The target is TsaE from Flavobacteriales, a protein that helps make the tRNA modification threonylcarbamoyladenosine. The site spans two helical stretches and nearby loops, and the binder is an antibody Fv.

Target sequence: MKFYARNEKDLINISSDFLELMKEYKCFAFNGEMGVGKTTFISYLVKAMGIVDQVSSPTYGYVNEYESPFFGTVYHFDLYRIEDESEAYDIGIEEYIYRDNVVFIEWAEKIENLLPEDCVWINITKDDLGGRTIETEI

Starting design: VH: QVQLVQSGAEVKKPGASVKVSCKASGYNFKLYAYHWVRQAPGQGLEWMGYIFPLMDYTKYNEKFRGKATMTSDTSASTAYMELSSLRSDDTAVYYCARYFLVLPQFDYWGQGTTVTVSS VL: DIVMTQSPSTLSASVGDRVTITCKASQDINDNLAWYQQKPGKAPKLLISDADELASGVPSRFSGSGSGTEFTLTISSLQPDDFATYFCQQSGSQPYTFGQGTKLEIK

Structure prediction before any mutation:
């Protein structure tokens, strides 16, 4: 699938189209340069999942936990500060990504070998006009 | 263009039921929630609940649980609300309104359906 | 349930006047507040979302402000088309609730 967002409003609208994917797939890995809008797009996905407000991030500074009326518990990992796969192992990330919960992972290339085979990669790229292309193999 | 068109006015006797429709056009129906809001004559607006067709999920204001039943037909791009065991104080204009969960506001409204319950 | 209280209930004004309508929430709703305009026999029309974000196509003479529990809708210079009833609505907690309305009448 491939979507083009000219602006933030288009990106917001695209987030609802991704809800249908989340009914079938659970692990989502986000690829894109810093500042391309990964965290922003994930925040819109979280809102589209019926999460009105969120509990503060629990005990760890790299994971946010949300409760969706549609999907149950949802996890958002930001692995920017994780140095390698051994550090991800130490925090127990496999316990989250192999569960039947929706998981969003930023900087997932740092743990590529830990990801399930059915993990969906979402690529976000920016063009010269400030637009975004959101693309997945599915 | 985004449009919500509701079914026409209904006159009912106490004890009857009524099913109001809300047909959407100009966008992907299932990606939005459809809220129902009523307005009794000369009064303010009261939120009744919603249906989210994509997730087949309904949420009711507890005041209307058991009174209202919200359904949808994605193939017809139509949301429905059925009111049962009508009483005279159910006389109101009933609106459907589109709600995008990412931007929590009622950006488009149907024209309203007047339901009159009289003996 | 969050109670939304508008003041005044009725406001008489002339074309060109500046008017202010207030809305108070019974608890903190952050900026989760919308303003609607409703004319007789018509559906409500969205004016303001997120307390201060002007909706598309709404004239710039409309503005919103506030956060937490107190919110204000201002019309800087009334036009003939602005005589209507105005409602605030909170989206901070379900059930969503509306203010009782402010009827803006021609003086």
């Amino acid at each position: 699938m491939k979507f083009y967002a000219r602006n933030e409003k288009d990106l917001i609208n695209i987030s609802s189209d991704f809800l249908e994917l989340m009914k079938e797939y659970k692990c989502f890995a986000f690829n894109g340069e810093m500042g391309v809008g990964k965290t922003t797009f994930i925040s819109y996905l979280v809102k589209a999942m019926g999460i009105v407000d969120q509990v503060s991030s629990p005990t760890y500074g790299y994971v946010n936990e949300y409760e969706s009326p549609f999907f149950g518990t949802v996890y958002h990992f930001d692995l920017y500060r994780i140095e390698d796969e051994s550090e991800a192992y130490d925090i127990g990330i496999e316990e989250y990504i192999y569960r039947d919960n929706v998981v969003f992972i930023e900087w997932a290339e740092k743990i590529e070998n830990l990801l399930p085979e059915d993990c969906v990669w979402i690529n976000i790229t920016k063009d010269d006009l400030g637009g975004r292309t959101i693309e997945t193999e599915i | 263009q985004v449009q919500l068109v509701q079914s026409g006015a209904e006159v009912k006797k106490p004890g009857a039921s009524v099913k109001v429709s809300c047909k959407a056009s100009g966008y992907n129906f299932k990606l939005y929630a459809y809220h129902w809001v009523r307005q009794a004559p000369g009064q303010g607006l009261e939120w009744m609940g919603y249906i989210f067709p994509l997730m087949d999920y309904t949420k009711y204001n507890e005041k209307f649980r058991g009174k209202a039943t919200m359904t949808s037909d994605t193939s017809a791009s139509t949301a429905y609300m059925e009111l049962s065991s009508l009483r005279s104080d159910d006389t109101a204009v009933y609106y459907c309104a589109r709600y995008f969960l990412v931007l929590p506001q009622f950006d488009y409204w149907g024209q309203g359906t007047t339901v009159t319950v009289s003996s | 349930d969050i109670v939304m209280t508008q003041s005044p209930s009725t406001l008489s004004a002339s074309v060109g006047d500046r008017v202010t309508i207030t809305c108070k929430a019974s608890q903190d709703i952050n900026d989760n507040l919308a303003w609607y305009q409703q004319k007789p026999g018509k559906a409500p029309k969205l004016l303001i979302s997120d307390a201060d974000e002007l909706a598309s196509g709404v004239p710039s003479r409309f503005s919103g402000s506030g956060s937490g529990t107190e919110f204000t809708l201002t019309i800087s210079s009334l036009q003939p088309d602005d005589f209507a009833t105005y409602f605030c609505q909170q989206s901070g907690s379900q059930p969503y609730t509306f203010g009782q309305g402010t009827k803006l009448e021609i003086k």

Nothing here was measured: both the structures and the effects of mutations are computed predictions. Numbering runs sequentially along each chain, without an antibody scheme. Binder residues are marked VH or VL, and unmarked residues are the target's.

At the start, VH makes the contacts. In CDR-H1, VH K30 forms a salt bridge with E20. CDR-H2 covers L19, K23 and the loop bearing P69, F70 and F71, while CDR-H3 lays hydrophobic side chains around I12, Y44 and A48. Each step mutates the working design, the best so far, and is judged against it. Only helpful steps are carried forward.

## Step 1: VH F52T, VL G92A

This pair is predicted to be very harmful, leaving no reliable pose for the complex. VH F52 in CDR-H2 rests against L19 and F70, and a small, polar threonine probably cannot cover that greasy surface. VL G92 in CDR-L3 has no stable contact, though its mutation may contribute.

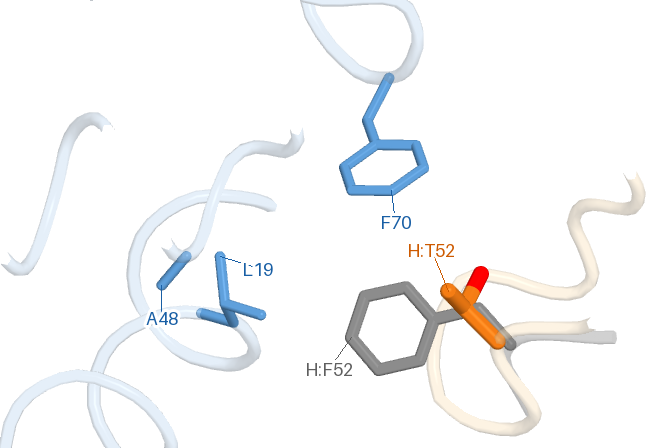
VH F52T near L19, A48 and F70, with the old side chain gray, the new one orange and target residues blue. The close-ups each come from a single predicted structure, whose polar contacts are dashed; a bond that most other predictions lack is treated as absent in the text.

## Step 2: VH Y50R, VH L103K

The prediction for these two added charges is strongly harmful. VH Y50 in CDR-H2 grazes F70 and VH L103 in CDR-H3 leans on I12, but the mutant cannot be placed with confidence. Neither nonpolar partner can offset a charge, which may explain the loss.

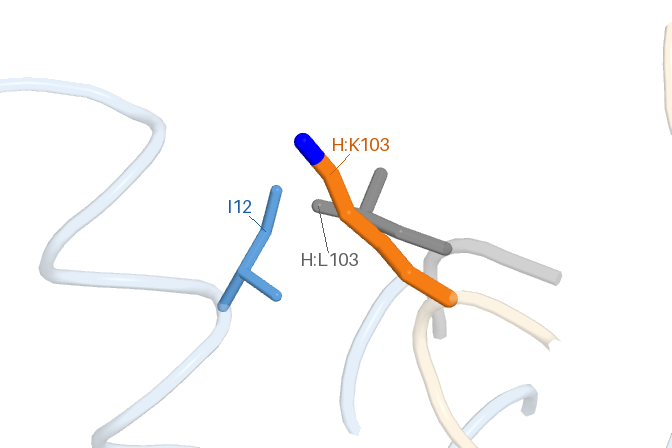
VH L103K beside target I12.

## Step 3: VH L31S, VH V102F

These mutations are also predicted to be very harmful, and no dependable complex emerges. VH V102 in CDR-H3 nestles among I12, Y44, K47 and A48, where phenylalanine may be too bulky. Serine may also forfeit the contact of VH L31 with S16 and D17.

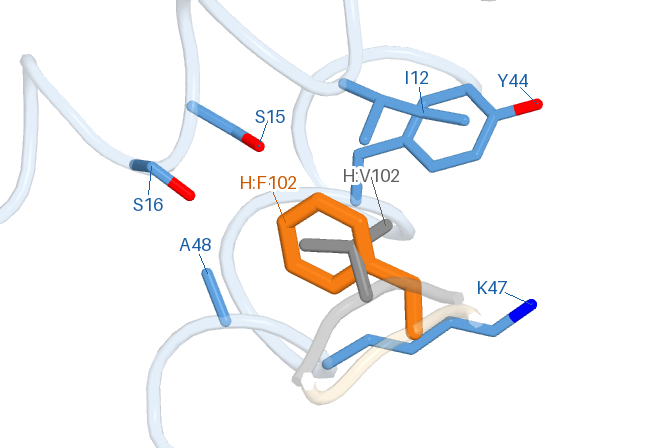
VH V102F among target I12, Y44, K47 and A48.

## Step 4: VL N32Y, VL S93Y

The two tyrosines are predicted to be helpful, and both join the working design. Neither original residue holds a lasting contact. Now VL Y32 in CDR-L1 lies against V52 and hydrogen-bonds to D53, as VL Y93 in CDR-L3 bonds to the same aspartate. Tyrosine's length plausibly delivers a donor where asparagine and serine fall short.

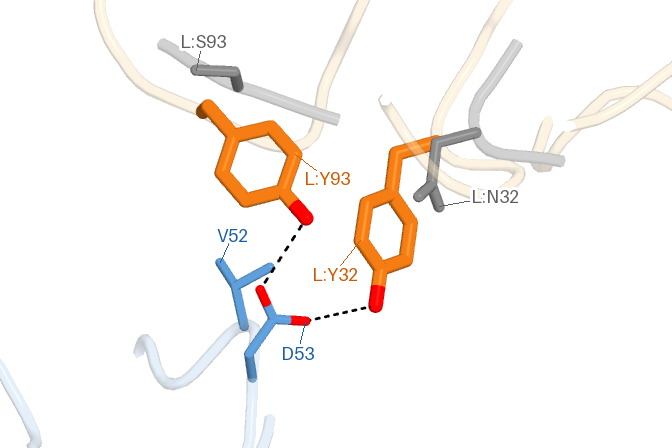
VL N32Y and VL S93Y with target V52 and D53.

## Step 5: VH L31S, VH V102W

A strongly harmful effect is predicted, without a trustworthy pose. Tryptophan is larger still than phenylalanine, consistent with limited room between I12 and A48. However, both aromatic substitutions come with VH L31S, so losing the leucine beside S16 could equally be responsible.

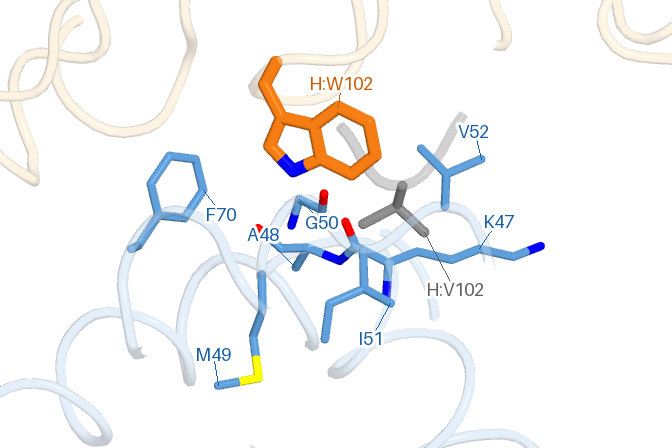
VH V102W laid onto the earlier design's pose, near target K47, A48, G50 and F70.

## Step 6: VH M55F, VH F100Y, VL I29V, VL G92Y

Together these are predicted to be harmful. VH F55 keeps methionine's partners K23, F70 and F71, VH Y100 adds hydrogen bonds at I12 and N13, and VL Y92 settles against V52 and D53. VL V29 stays out of contact. Elsewhere, some packing is gained, but VH F52 loses L19, VH Y57 loses P69 and VL Y32 loses its bond to D53. These mixed changes do not clearly explain the result.

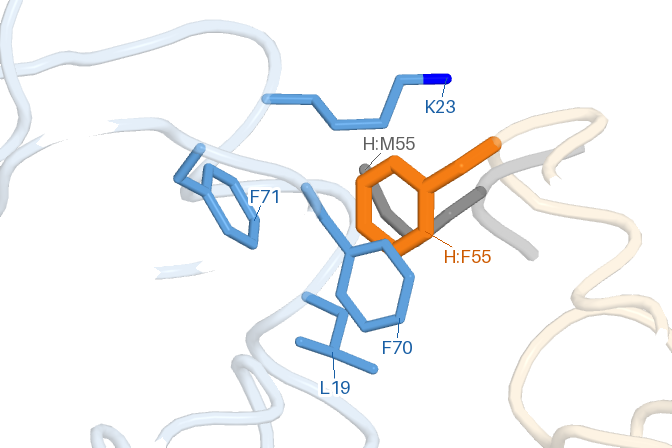
VH M55F with target L19, K23, F70 and F71.

## Step 7: VH Y57Q, VL Y93S

Removing these tyrosines is predicted to be very harmful. In CDR-H2, VH Q57 retains F70 but gives up P69, and VH F52 parts from L19. VL S93 no longer bonds to D53. Weakening two separate patches with little in return is a likely cause.

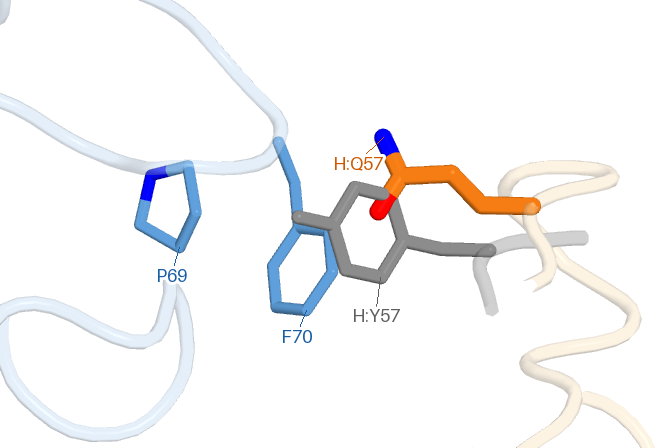
VH Y57Q beside target P69 and F70.

## Step 8: VH Y57M, VL Y93R

This combination, too, is predicted to be severely harmful. The tyrosines contact P69, F70 and D53, whereas the mutant has no credible pose. Arginine could pair with D53 in principle, but opposite charges help most when the geometry also suits.

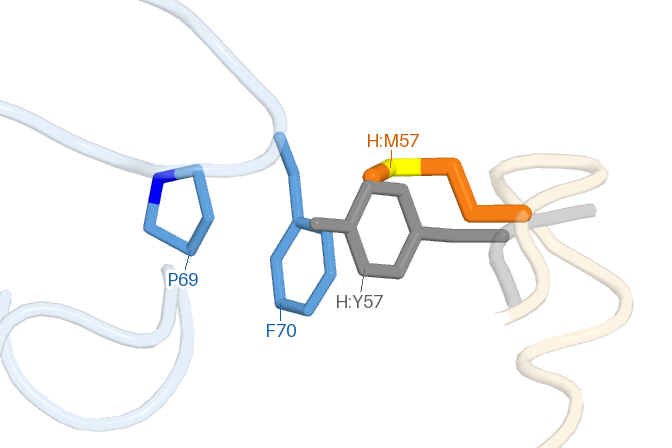
VH Y57M next to target P69 and F70.

## Step 9: VH M55E, VH Y57G, VH L101P, VL Y93S

The predicted effect is very harmful, and the binding mode becomes uncertain. All three original VH residues touch F70, so an acid, a glycine and a backbone-restricting proline probably dismantle its hydrophobic surroundings. The VL tyrosine that bonds to D53 is removed as well.

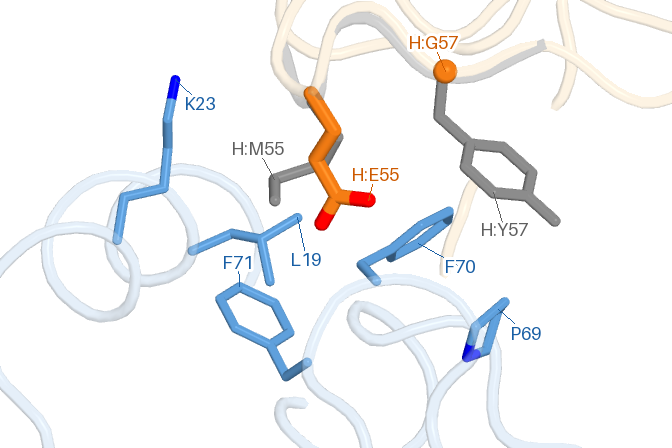
VH M55E and VH Y57G laid onto the earlier design's pose, near target K23, P69, F70 and F71.

## Step 10: VH L54Y, VH L103F, VL Y32F, VL Y93K

These four are predicted to be highly harmful, with no reliable placement. Rings may crowd the spots where VH L54 meets L19 and E20 and VH L103 meets I12. The VL mutations also remove both hydroxyls that bond to D53.

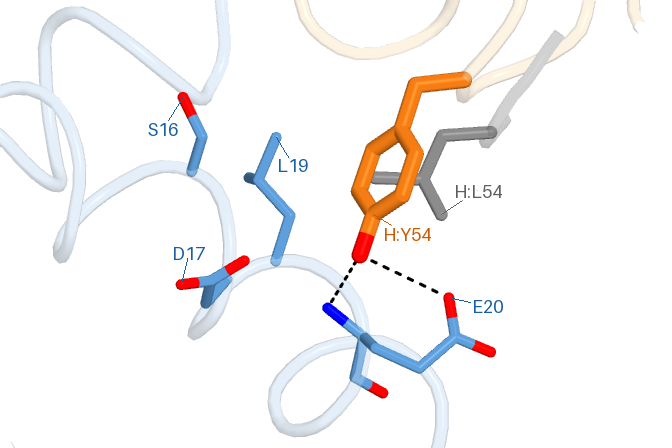
VH L54Y with target S16, D17, L19 and E20.

## Step 11: VH F52R, VH F100I

Replacing both phenylalanines is predicted to be very harmful and leaves the pose unresolved. Arginine would bring a charge to nonpolar L19 and F70; like step 1, this suggests a preference for a hydrophobic residue there. Isoleucine may also cover I12 and S16 less well from CDR-H3.

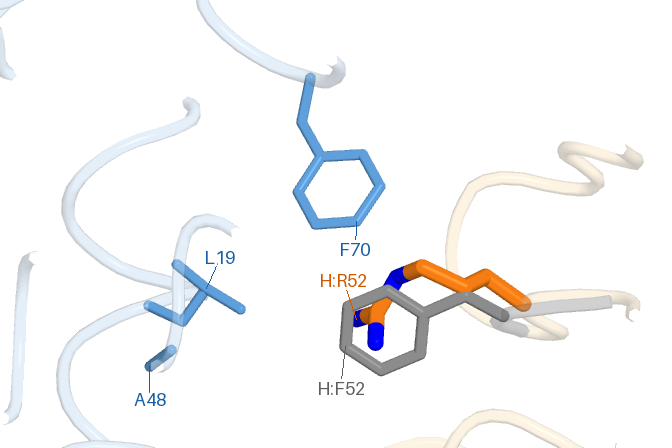
VH F52R laid onto the earlier design's pose, near target L19, A48 and F70.

## Step 12: VH Y57K, VL N30R, VL G92Y, VL P95T

This set is predicted to be helpful, and all four mutations are kept. VL R30 in CDR-L1 makes a new salt bridge with D53. VL Y92 covers V52 and D53 and hydrogen-bonds to the latter, while VL T95 has no stable contact. VH K57 holds F70 but not P69, and VH Y50 closes on F70.

Gains around D53 seem to outweigh the losses, which include the VL Y32 bond to D53 and the contacts of VH F52 with L19 and VH V102 with K47. VL G92Y also appears in step 6, so it does not guarantee improvement.

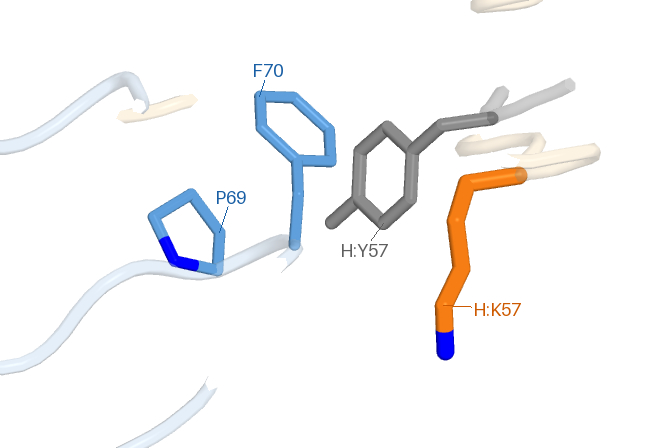
VH Y57K alongside target P69 and F70.

## Step 13: VH Y50D, VH F100L, VH L101H, VL R30L

Here the prediction is harmful. VL L30 cannot form the D53 salt bridge, VH D50 leaves F70, and VH L100 only brushes I12 and S16, while VH L103 also loses I12. VH H101 keeps A48 and F70 and adds G50, so the other three mutations are likelier causes.

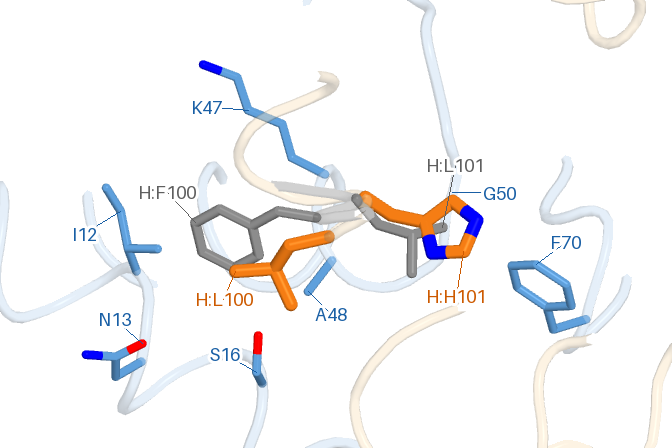
VH L101H and VH F100L among target I12, S16, A48, G50 and F70.

## Step 14: VH L101I, VH Q105R, VL Y92R, VL Y93S

The group is predicted to be strongly harmful. VL R92 forms a salt bridge with D53 but loses tyrosine's packing on V52 and D53, suggesting that charge alone is a poor substitute. VH I101 keeps A48 and F70, although neighboring VH V102 loses Y44. Neither VH position 105 nor VL position 93 has a stable contact before or after.

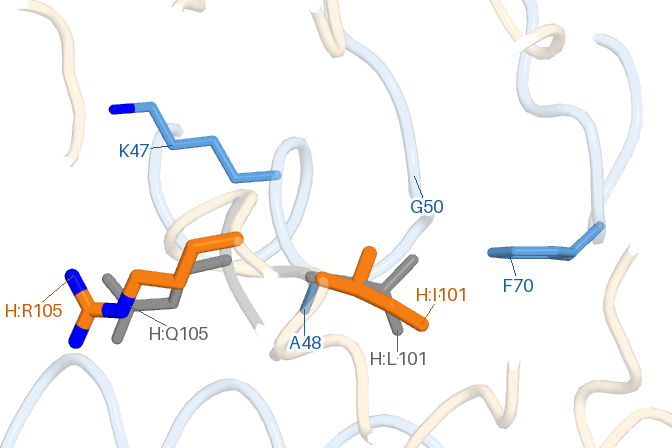
VH L101I and VH Q105R with target K47, A48, G50 and F70.

## Step 15: VH M55N, VH F100Y, VH L101I, VL I29V

A very harmful result is predicted, with no convincing pose. Short, polar asparagine probably cannot replace methionine against K23, F70 and F71. The other three mutations each appear in an earlier harmful step, so the blame cannot be assigned.

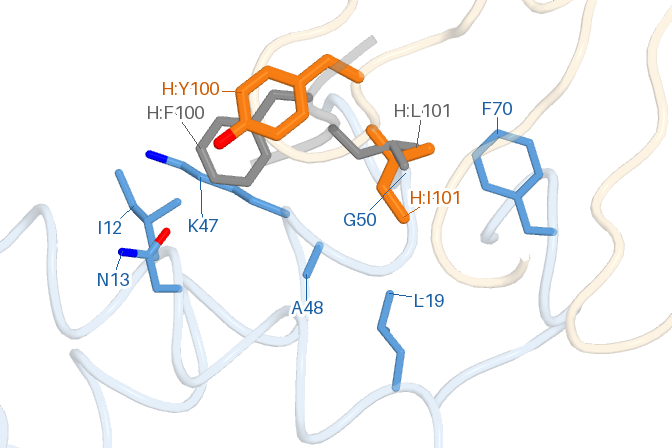
VH L101I and VH F100Y near target I12, N13, A48 and F70.

## Step 16: VH A33V, VH P104N, VL E53D, VL A55E

These mutations are predicted to be helpful and enter the working design. VH V33 in CDR-H1 now just reaches F70, and VH N104 in CDR-H3 skims V52. The two CDR-L2 positions remain without stable contacts. Such faint contacts hardly explain the gain; replacing proline might let CDR-H3 settle better.

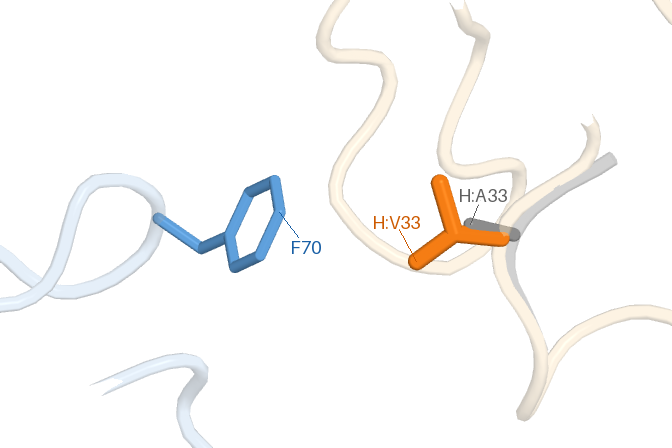
VH A33V near target F70.

## Step 17: VH K30D, VH L103W

This pair is predicted to be very harmful. VH D30 replaces the salt bridge to E20 with a like charge, which probably repels it, and VH M55 loses K23. VH W103 still lies on I12, though its bulk may carry a cost.

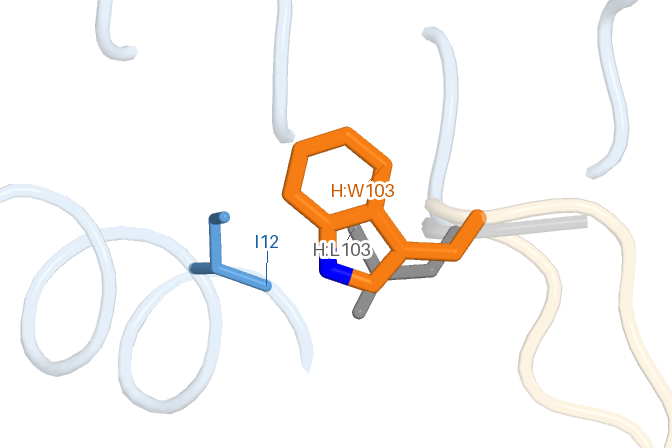
VH L103W against target I12.

## The final design and what the target favors

The best design comes from step 16 and carries the mutations of steps 4, 12 and 16. It is predicted to be far better than the start, with a confidently modelled interface.

Final design: VH: QVQLVQSGAEVKKPGASVKVSCKASGYNFKLYVYHWVRQAPGQGLEWMGYIFPLMDKTKYNEKFRGKATMTSDTSASTAYMELSSLRSDDTAVYYCARYFLVLNQFDYWGQGTTVTVSS VL: DIVMTQSPSTLSASVGDRVTITCKASQDIRDYLAWYQQKPGKAPKLLISDADDLESGVPSRFSGSGSGTEFTLTISSLQPDDFATYFCQQSYYQTYTFGQGTKLEIK

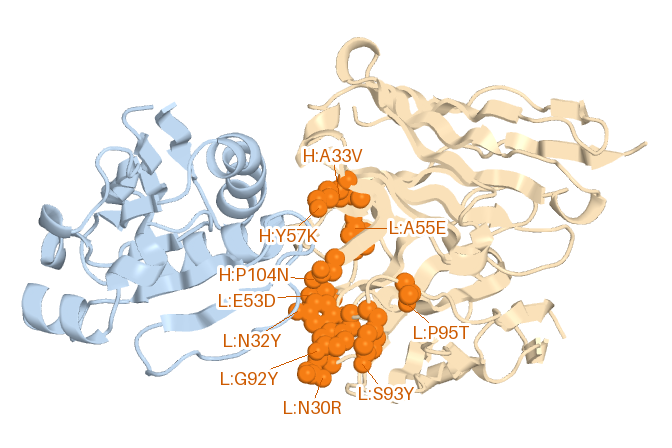
The final complex, with the target pale blue, the binder pale orange and side chains that differ from the start as orange spheres.

The predictions favor a hydrophobic center flanked by complementary charges. Target F70 is surrounded by aromatic VH Y50 and VH F52, nonpolar VH M55 and VH L101, and the long side chain of VH K57. VH L54 covers L19, E20 and K23. Target I12 is met by VH F100, VH L103 and compact VH V102, which also reaches Y44 and A48.

At the edges, the predictions favor positive residues opposite the acids: VH K30 for E20 and VL R30 for D53. Tyrosines at VL positions 32 and 92 supply both packing and hydrogen bonds around V52 and D53.

They disfavor an acid facing E20, small polar or charged replacements in the hydrophobic center, large rings at VH positions 102 and 103, and removal of the VL tyrosines. Because every step combines mutations, these preferences at individual positions remain inferences.